Fitting a nanobody to a class A beta-lactamase domain

A leucine in the last helix of the target, a class A beta-lactamase catalytic domain-containing protein from Cyanophyceae, lies among several side chains of the starting nanobody. All structures and outcomes here are computed, with no laboratory measurement behind them.

Target sequence: MRGNDPKNPIRNKIITEQAARLMYEIITGQAISPESSQEMRYYLNRINMMQDGSWKNIDPDQGQGHFNPIKGFFGEYFANSDPKNIKEFASKAGWTSDSRSEVAYINDGQVAYILAVFTQDATYAQNWQIFPKISELVYQKMQQIHLKYNTP

Starting nanobody: QVQLQESGGGLVQAGGSLRLSCAASGTTVSTNINGWYRQAPGKEREFVAAISNNGITAYADSVKGRFTISRDNAKNTVYLQMNSLKPEDTAVYYCAVIENDGYTYKNKFYWGQGTQVTVSS

The predicted pose of the binder on its target:
Amino acid sequence: MRGNDPKNPIRNKIITEQAARLMYEIITGQAISPESSQEMRYYLNRINMMQDGSWKNIDPDQGQGHFNPIKGFFGEYFANSDPKNIKEFASKAGWTSDSRSEVAYINDGQVAYILAVFTQDATYAQNWQIFPKISELVYQKMQQIHLKYNTP
Amino acid sequence: QVQLQESGGGLVQAGGSLRLSCAASGTTVSTNINGWYRQAPGKEREFVAAISNNGITAYADSVKGRFTISRDNAKNTVYLQMNSLKPEDTAVYYCAVIENDGYTYKNKFYWGQGTQVTVSS
């Protein structure tokens, strides 16, 4: 029987919209409680490994104990471009032979957004460049919208 | 205290080019959004171009392909290269530095005094 574990209510049956909504609730302090949300936000934060380069030391080919939440996912774009300009990057990612999924909160001090992508396709699961490329395109578009429509 | 000084405006024939400069003090251009806006007589101030702290650029549709925003971080200066100028580009051009207040997520605009660009036919 699953008790009142505030970090667990959604882990097994999330679709893209529900994953994005849960991340929103975590970031805004509404997931179960403000304290639980802050704790979840802390454990999802990937900014330190992105900025200090330690993500490169994780070998994705070594199996379960070596899961890399950056390589082949949204964070890799930021890690390889200018990670010091990112203020917060919180994410939960996963992959199998025929699925690849991630939900992330990205804040660079100018824009903040949630990106959720869920794929069930062996081609996307096996192509390590698709999620970093999606991350790049979305970030560039979000920045361009902000630049163009940010008026006094 | 943020101060912005535009230069490089003037009179130019249609089809010509100008380069506007915006020297900043009291703030750092590389850590902020930098923008160019313009206001023609009787019109509202409108967006022209901006560059983010990451170097991502955006342009108004009316200037895409003709105008290029850039910056020189060592000189703390933002530029607007304006090519293929049209009479419709005639306006006072304002440089802006846009700072985010980390408490409110509202952007604060700092403006220069403007430089006149006049494009004759």
């Amino acid at each position: 029987m699953r008790g009142n574990d505030p970090k667990n209510p959604i882990r097994n049956k999330i679709i893209t919209e529900q994953a994005a909504r849960l991340m929103y609730e975590i970031i805004t302090g509404q997931a179960i409680s403000p304290e639980s949300s802050q704790e979840m936000r802390y454990y999802l934060n990937r900014i330190n490994m992105m900025q200090d380069g330690s993500w490169k030391n994780i070998d994705p080919d070594q199996g379960q104990g070596h899961f890399n939440p950056i390589k082949g996912f949204f964070g890799e774009y930021f890690a390889n471009s200018d990670p010091k300009n990112i203020k917060e990057f919180a994410s939960k990612a996963g992959w199998t032979s025929d699925s690849r999924s991630e939900v992330a909160y990205i804040n660079d001090g100018q824009v903040a957004y949630i990106l959720a992508v869920f794929t069930q396709d062996a081609t996307y699961a096996q192509n390590w460049q698709i999620f970093p490329k999606i991350s790049e395109l979305v970030y560039q578009k979000m920045q361009q919208i902000h630049l163009k429509y940010n008026t006094p | 205290q943020v101060q912005l000084q535009e230069s490089g405006g003037g009179l130019v024939q249609a089809g010509g080019s100008l380069r506007l400069s915006c020297a900043a003090s009291g703030t750092t251009v590389s850590t902020n959004i930098n923008g160019w806006y313009r206001q023609a007589p009787g019109k509202e101030r409108e967006f022209v171009a901006a560059i983010s702290n990451n170097g991502i650029t955006a342009y108004a549709d009316s200037v895409k392909g003709r105008f290029t925003i850039s910056r020189d971080n060592a000189k703390n200066t933002v530029y607007l290269q304006m090519n293929s100028l049209k009479p419709e580009d005639t306006a006072v051009y304002y440089c802006a530095v846009i700072e985010n207040d980390g408490y409110t997520y509202k952007n604060k605009f700092y403006w220069g005094q403007g430089t006149q660009v006049t494009v004759s036919s």

Numbering runs sequentially along each chain, without an antibody scheme. That leucine is target Leu147, and binder Ile33, Phe47, Ala50, Ser52 and Ala58 surround it. Binder Asp61 forms a salt bridge with neighboring target Lys148. Every mutation is in the binder, and each trial is made from and compared with the best design so far, the incumbent.

What does p.Ala50Arg do in CDR2?

Result: Predicted affinity falls. The alanine rests against target Leu147, while the arginine variant cannot be placed with confidence. A long, charged side chain probably suits this close, nonpolar contact poorly.

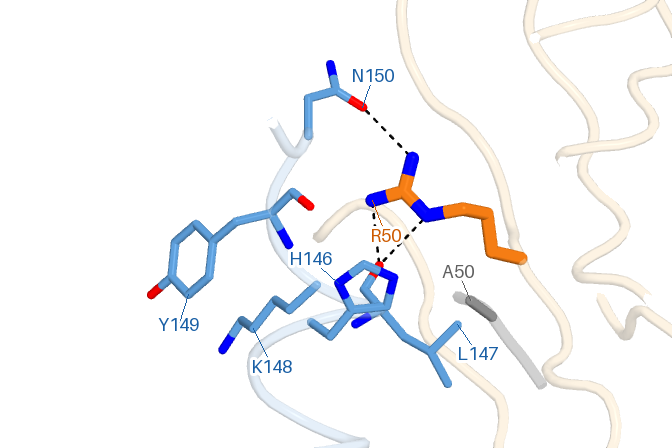
p.Ala50Arg near target His146, Leu147 and Lys148, with the old side chain gray, the new one orange and target residues blue. Throughout, dashed lines are the polar contacts of just the one model drawn; the description keeps to bonds found in a majority of the models.

How does p.Ile33Ser + p.Ala50Tyr fare, spanning CDR1 and CDR2?

Result: The calculation disfavors it. Both original residues touch target Leu147, and Ile33 also meets target Gln110. The variant has no reliable pose. Serine may give up nonpolar contact and tyrosine may crowd the leucine, but their effects cannot be separated.

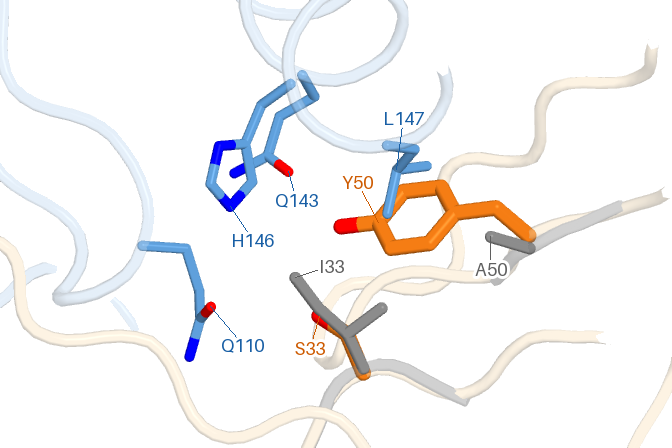
p.Ile33Ser + p.Ala50Tyr, laid onto the earlier design's pose, near target Gln110 and Leu147.

What follows from p.Ser52Met + p.Tyr105His, in CDR2 and CDR3?

Result: The pair is predicted to destabilize the complex. Binder Ser52 adjoins target Leu147, and binder Tyr105 hydrogen-bonds to target Asn107. The new arrangement is uncertain; methionine could be too long, or histidine too short to keep the bond.

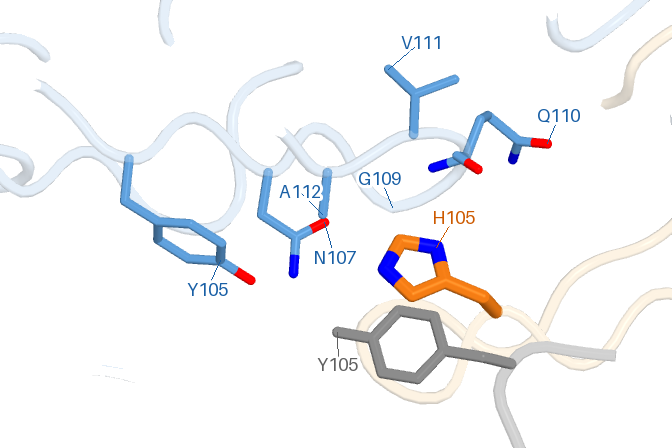
p.Tyr105His beside target Asn107, Gln110 and Val111.

What about p.Tyr105Leu + p.Phe109Trp, both in CDR3?

Result: Predicted affinity rises, and this becomes the incumbent. Leucine trades the hydrogen bond to target Asn107 for contact with target Gln110 and Val111. Tryptophan covers target Asn150, Thr151 and Pro152, as phenylalanine did, with a broader ring. Elsewhere, binder Asn100 gains a hydrogen bond to the backbone of target Gly109, and binder Ala58 loses touch with target Gln144. Closer nonpolar packing may explain the gain, though neither mutation is tested alone.

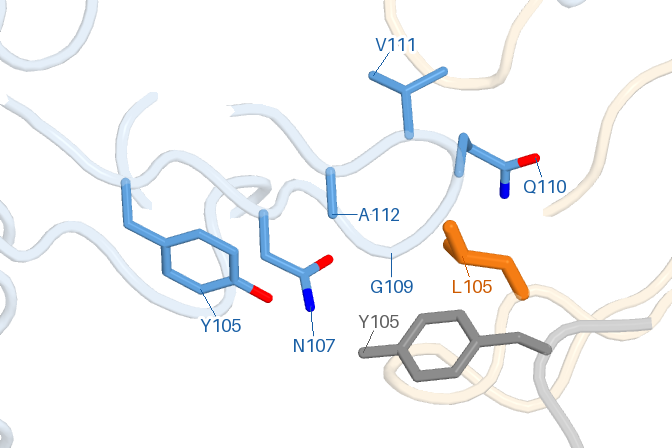
p.Tyr105Leu beside target Asn107, Gln110 and Val111.

How does CDR2 respond to p.Ile56Asn + p.Tyr59Arg?

Result: The variant is far less likely to bind, by the model, which finds no dependable placement. Ile56 lies along the target helix by Tyr139 and Gln143, while Tyr59 only grazes target Lys148. Asparagine sacrifices nonpolar surface and arginine brings positive charge near a lysine; either could hurt.

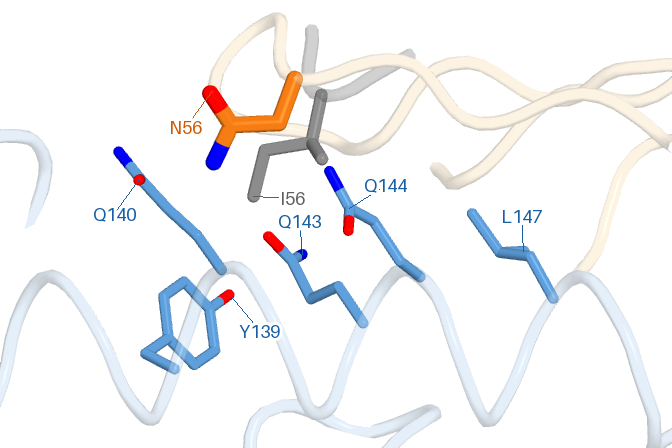
p.Ile56Asn beside target Tyr139, Gln140 and Gln143.

What happens with p.Ala58Ser + p.Tyr59Trp in the same stretch?

Result: Predicted affinity falls sharply, and the pose is unresolved. Serine puts a hydroxyl where alanine meets target Leu147, and tryptophan enlarges a residue at the fringe of target Lys148. Both trials that replace binder Tyr59 fare badly, so it may matter despite its slight contact, but neither isolates it.

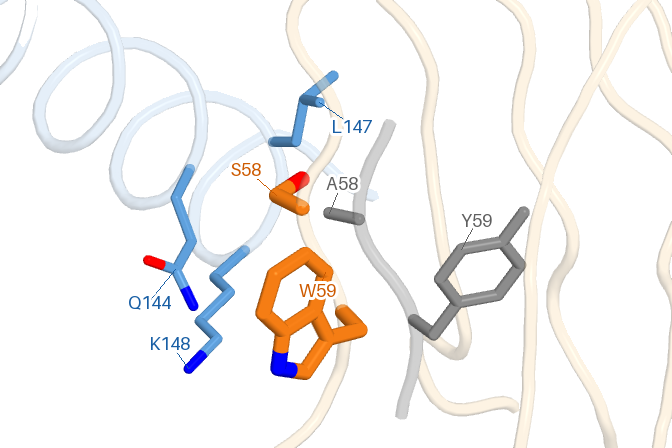
p.Ala58Ser + p.Tyr59Trp near target Gln144, Leu147 and Lys148.

Where does p.Leu105Met + p.Trp109Gln take CDR3?

Result: It is disfavored by the calculation. The incumbent has leucine against target Gln110 and Val111, and tryptophan over target Asn150 to Pro152. With no trustworthy model of the variant, one can only infer that these more flexible side chains cover those surfaces less well.

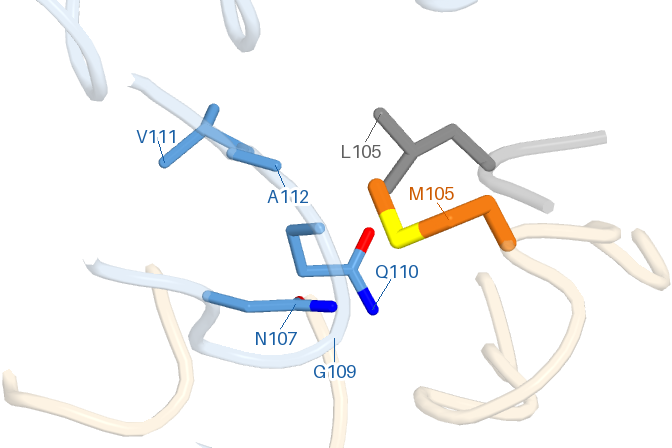
p.Leu105Met near target Gln110 and Val111.

What is the effect of p.Asn107Glu in CDR3?

Result: It is predicted to stabilize the complex and is carried forward. Asparagine hydrogen-bonds to target Asn150; glutamate keeps that partner and also bonds to target His146. Its longer reach and carboxylate oxygens plausibly let it bridge these polar side chains. Binder Ala58 also regains contact with target Gln144.

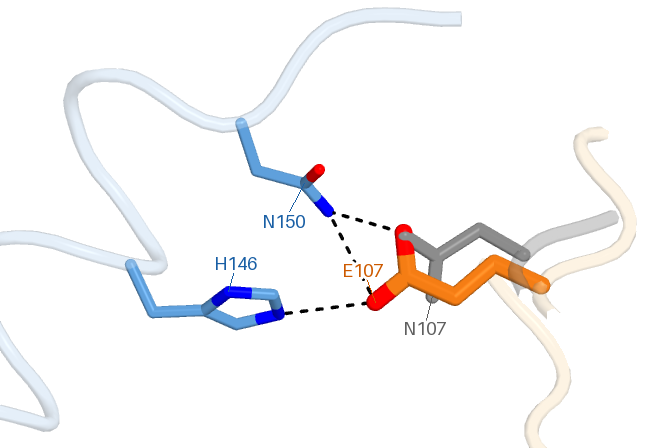
p.Asn107Glu with target His146 and Asn150.

How does p.Ile33Phe + p.Asn100Tyr perform, in CDR1 and CDR3?

Result: The calculation strongly disfavors it and settles on no clear pose. Ile33 fits against target Gln110 and Leu147, and Asn100 bonds to the backbone of target Gly109. Aromatic rings may be too bulky at one or both positions.

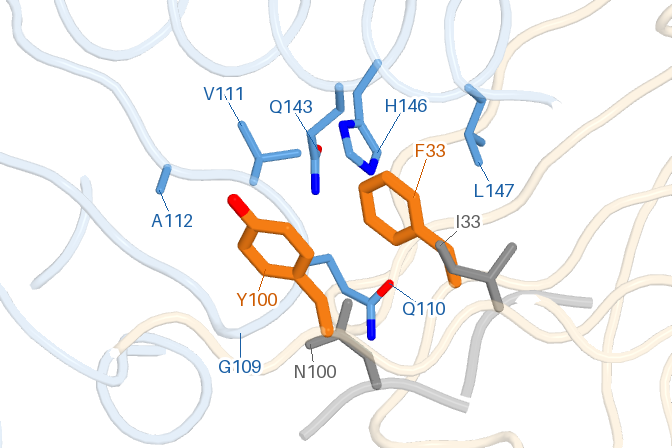
p.Ile33Phe + p.Asn100Tyr near target Gly109, Gln110 and Leu147.

What comes of p.Ile33Leu + p.Thr57Lys, in CDR1 and CDR2?

Result: Predicted affinity falls. Leucine keeps isoleucine's contacts with target Gln110 and Leu147. Position 57, which only brushed target Gln144 and Leu147, now hydrogen-bonds to Gln144 through its backbone. These contacts do not explain the loss.

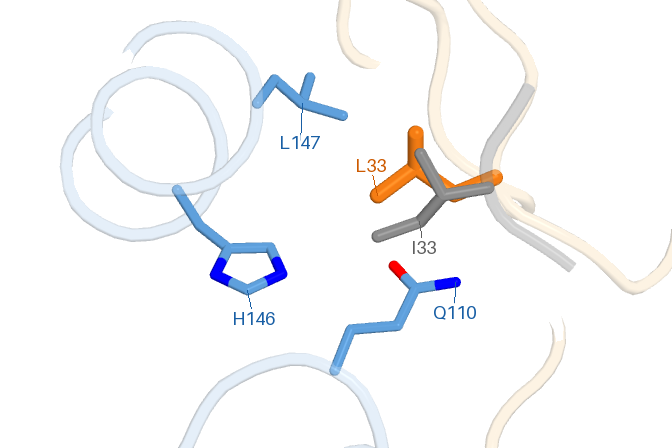
p.Ile33Leu beside target Gln110, His146 and Leu147.

What does p.Asn54Tyr + p.Glu107Tyr do across CDR2 and CDR3?

Result: It is predicted to destabilize the complex greatly. Binder Asn54 hydrogen-bonds to target Tyr139, and binder Glu107 to target His146 and Asn150. The variant's position is in doubt. Tyrosine can hydrogen-bond too, but its rigid ring probably holds the hydroxyl in the wrong place.

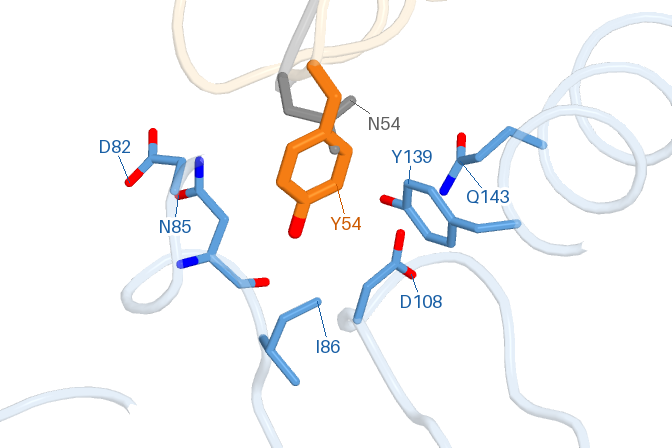
p.Asn54Tyr near target Asn85, Tyr139 and Gln143.

And p.Ile33Tyr + p.Trp109Ile, in CDR1 and CDR3?

Result: Binding is much less likely, by the model, and no firm pose emerges. Tyrosine adds bulk where Ile33 meets target Gln110 and Leu147, while isoleucine removes the ring lying over target Asn150 to Pro152. Crowding, lost coverage or both may be responsible.

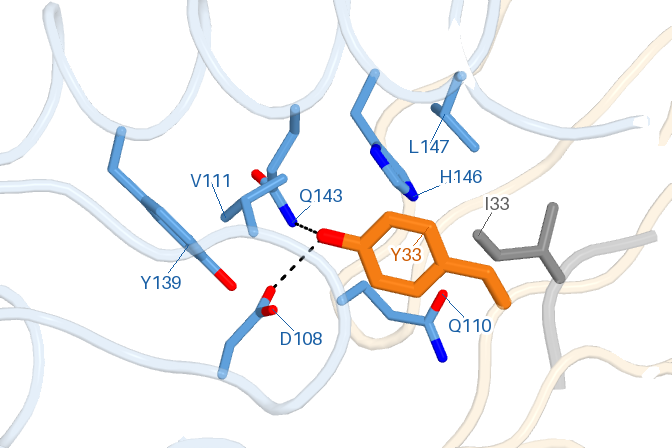
p.Ile33Tyr near target Gln110, His146 and Leu147.

What does p.Glu107Leu do by itself in CDR3?

Result: Predicted affinity drops steeply, and the docking becomes uncertain. Leucine's side chain cannot make glutamate's hydrogen bonds to target His146 and Asn150. Since this mutation stands alone, it is good evidence that the position calls for a polar partner.

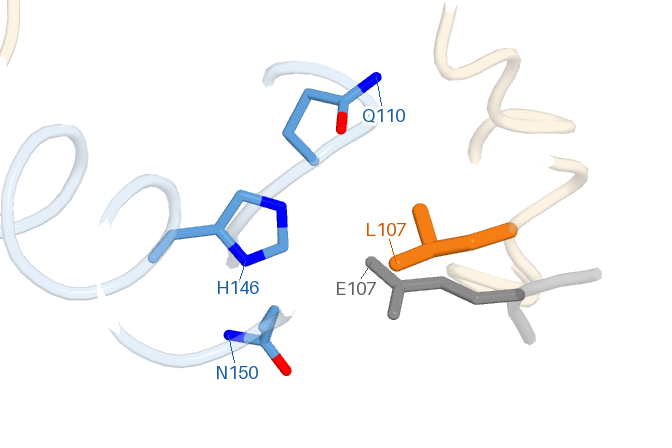
p.Glu107Leu near target His146 and Asn150.

How does p.Ile56His fare in CDR2?

Result: It is heavily disfavored by the calculation. Isoleucine leans on target Tyr139 and Gln143, whereas the histidine variant has no convincing placement. Taken with the earlier asparagine, this suggests that the helix surface prefers an aliphatic side chain to a polar one.

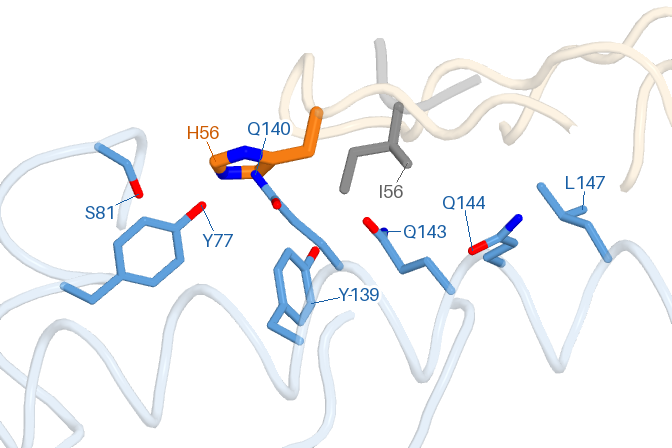
p.Ile56His near target Tyr139, Gln140 and Gln143.

What follows from p.Ser52Asn + p.Ile56Val, both in CDR2?

Result: The pair is predicted to stabilize the complex and becomes the incumbent. Asn52 keeps serine's contact with target Leu147 and adds a hydrogen bond to target Gln143. Valine still touches Gln143 but no longer target Tyr139. Binder Asn54 gains bonds to target Asn85 and Gln143, while binder Asn100 loses its bond to target Gly109. The smaller valine may leave room for amides to gather around Gln143, though credit belongs to the pair.

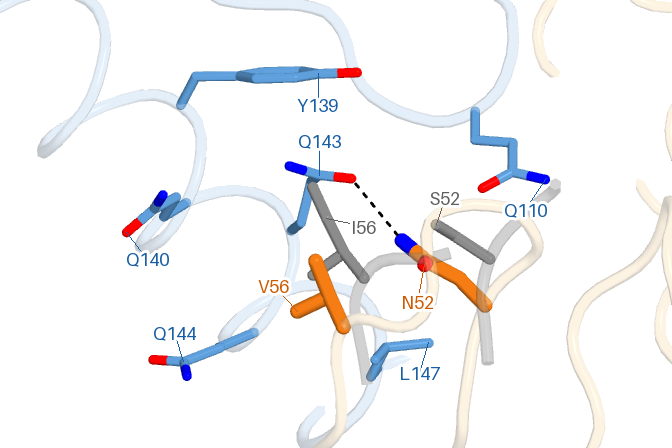
p.Ser52Asn + p.Ile56Val near target Tyr139, Gln143 and Leu147.

What is the effect of p.Asn53Ser in CDR2?

Result: Predicted affinity is essentially unchanged, so the incumbent stays. Asparagine hydrogen-bonds to target Gln110, which the shorter serine scarcely reaches. Binder Asn100 recovers its bond to the backbone of target Gly109, perhaps offsetting the loss.

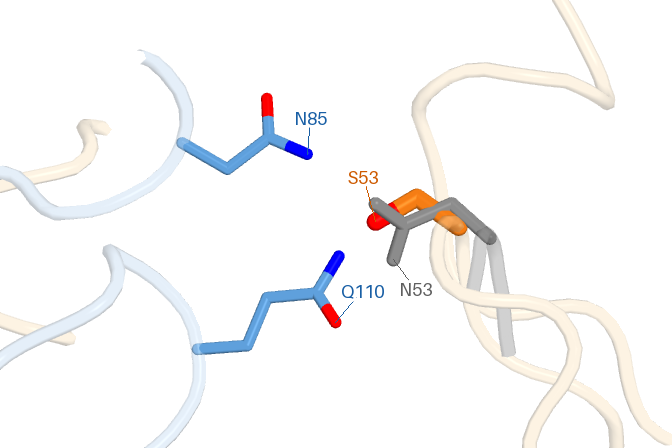
p.Asn53Ser near target Asn85 and Gln110.

How does CDR3 respond to p.Asn100Thr + p.Lys106Arg?

Result: The calculation favors the pair, and it is kept. Asn100 only skims target Gly109 and Gln110, whereas the branched threonine sits against Gln110. Neither lysine nor arginine at binder position 106 holds a steady target contact. Threonine's fit is the visible change, but an indirect contribution from arginine cannot be excluded.

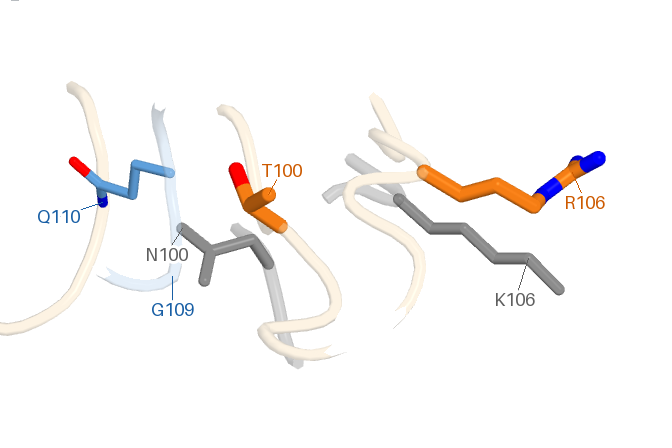
p.Asn100Thr + p.Lys106Arg with target Gly109 and Gln110.

The best design overall carries p.Ser52Asn + p.Ile56Val + p.Asn100Thr + p.Tyr105Leu + p.Lys106Arg + p.Asn107Glu + p.Phe109Trp. It is far more likely to bind than the start, by the model, although its predicted interface is only moderately confident.

Final nanobody: QVQLQESGGGLVQAGGSLRLSCAASGTTVSTNINGWYRQAPGKEREFVAAINNNGVTAYADSVKGRFTISRDNAKNTVYLQMNSLKPEDTAVYYCAVIETDGYTLREKWYWGQGTQVTVSS

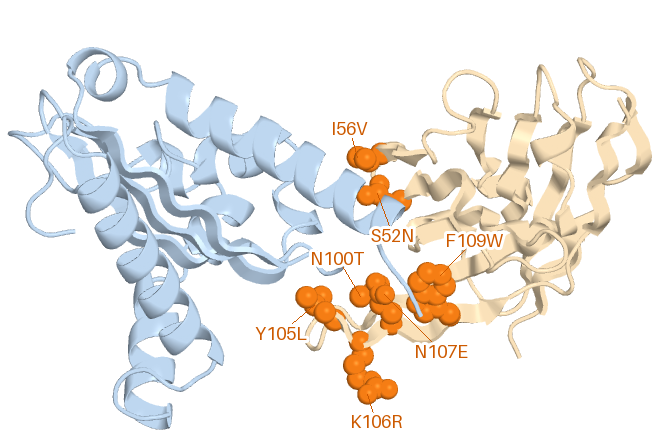
The whole final complex, with the target pale blue, the binder pale orange and side chains that differ from the start as orange spheres.

What does this target want from a binder? The predictions favor a close, mostly nonpolar surround for target Leu147, made by binder Ile33, Phe47 and the small Ala50 and Ala58, with binder Asp61 paired to target Lys148. Around it they favor well-placed polar groups: binder Glu107 for target His146 and Asn150, and binder Asn52 and Asn54 for target Gln143, with Asn54 also reaching target Tyr139. They also favor aliphatic binder residues at 56 and 105, a broad aromatic at 109 over target Asn150 to Pro152, and threonine at 100 against target Gln110. Binder position 53 tolerates serine.

The clearest things to avoid, each tested alone, are arginine at binder position 50, histidine at 56 and leucine at 107. The predictions also lean against replacing binder Ile33 or Tyr59 and against removing the ring at 109, though that evidence comes only from paired mutations.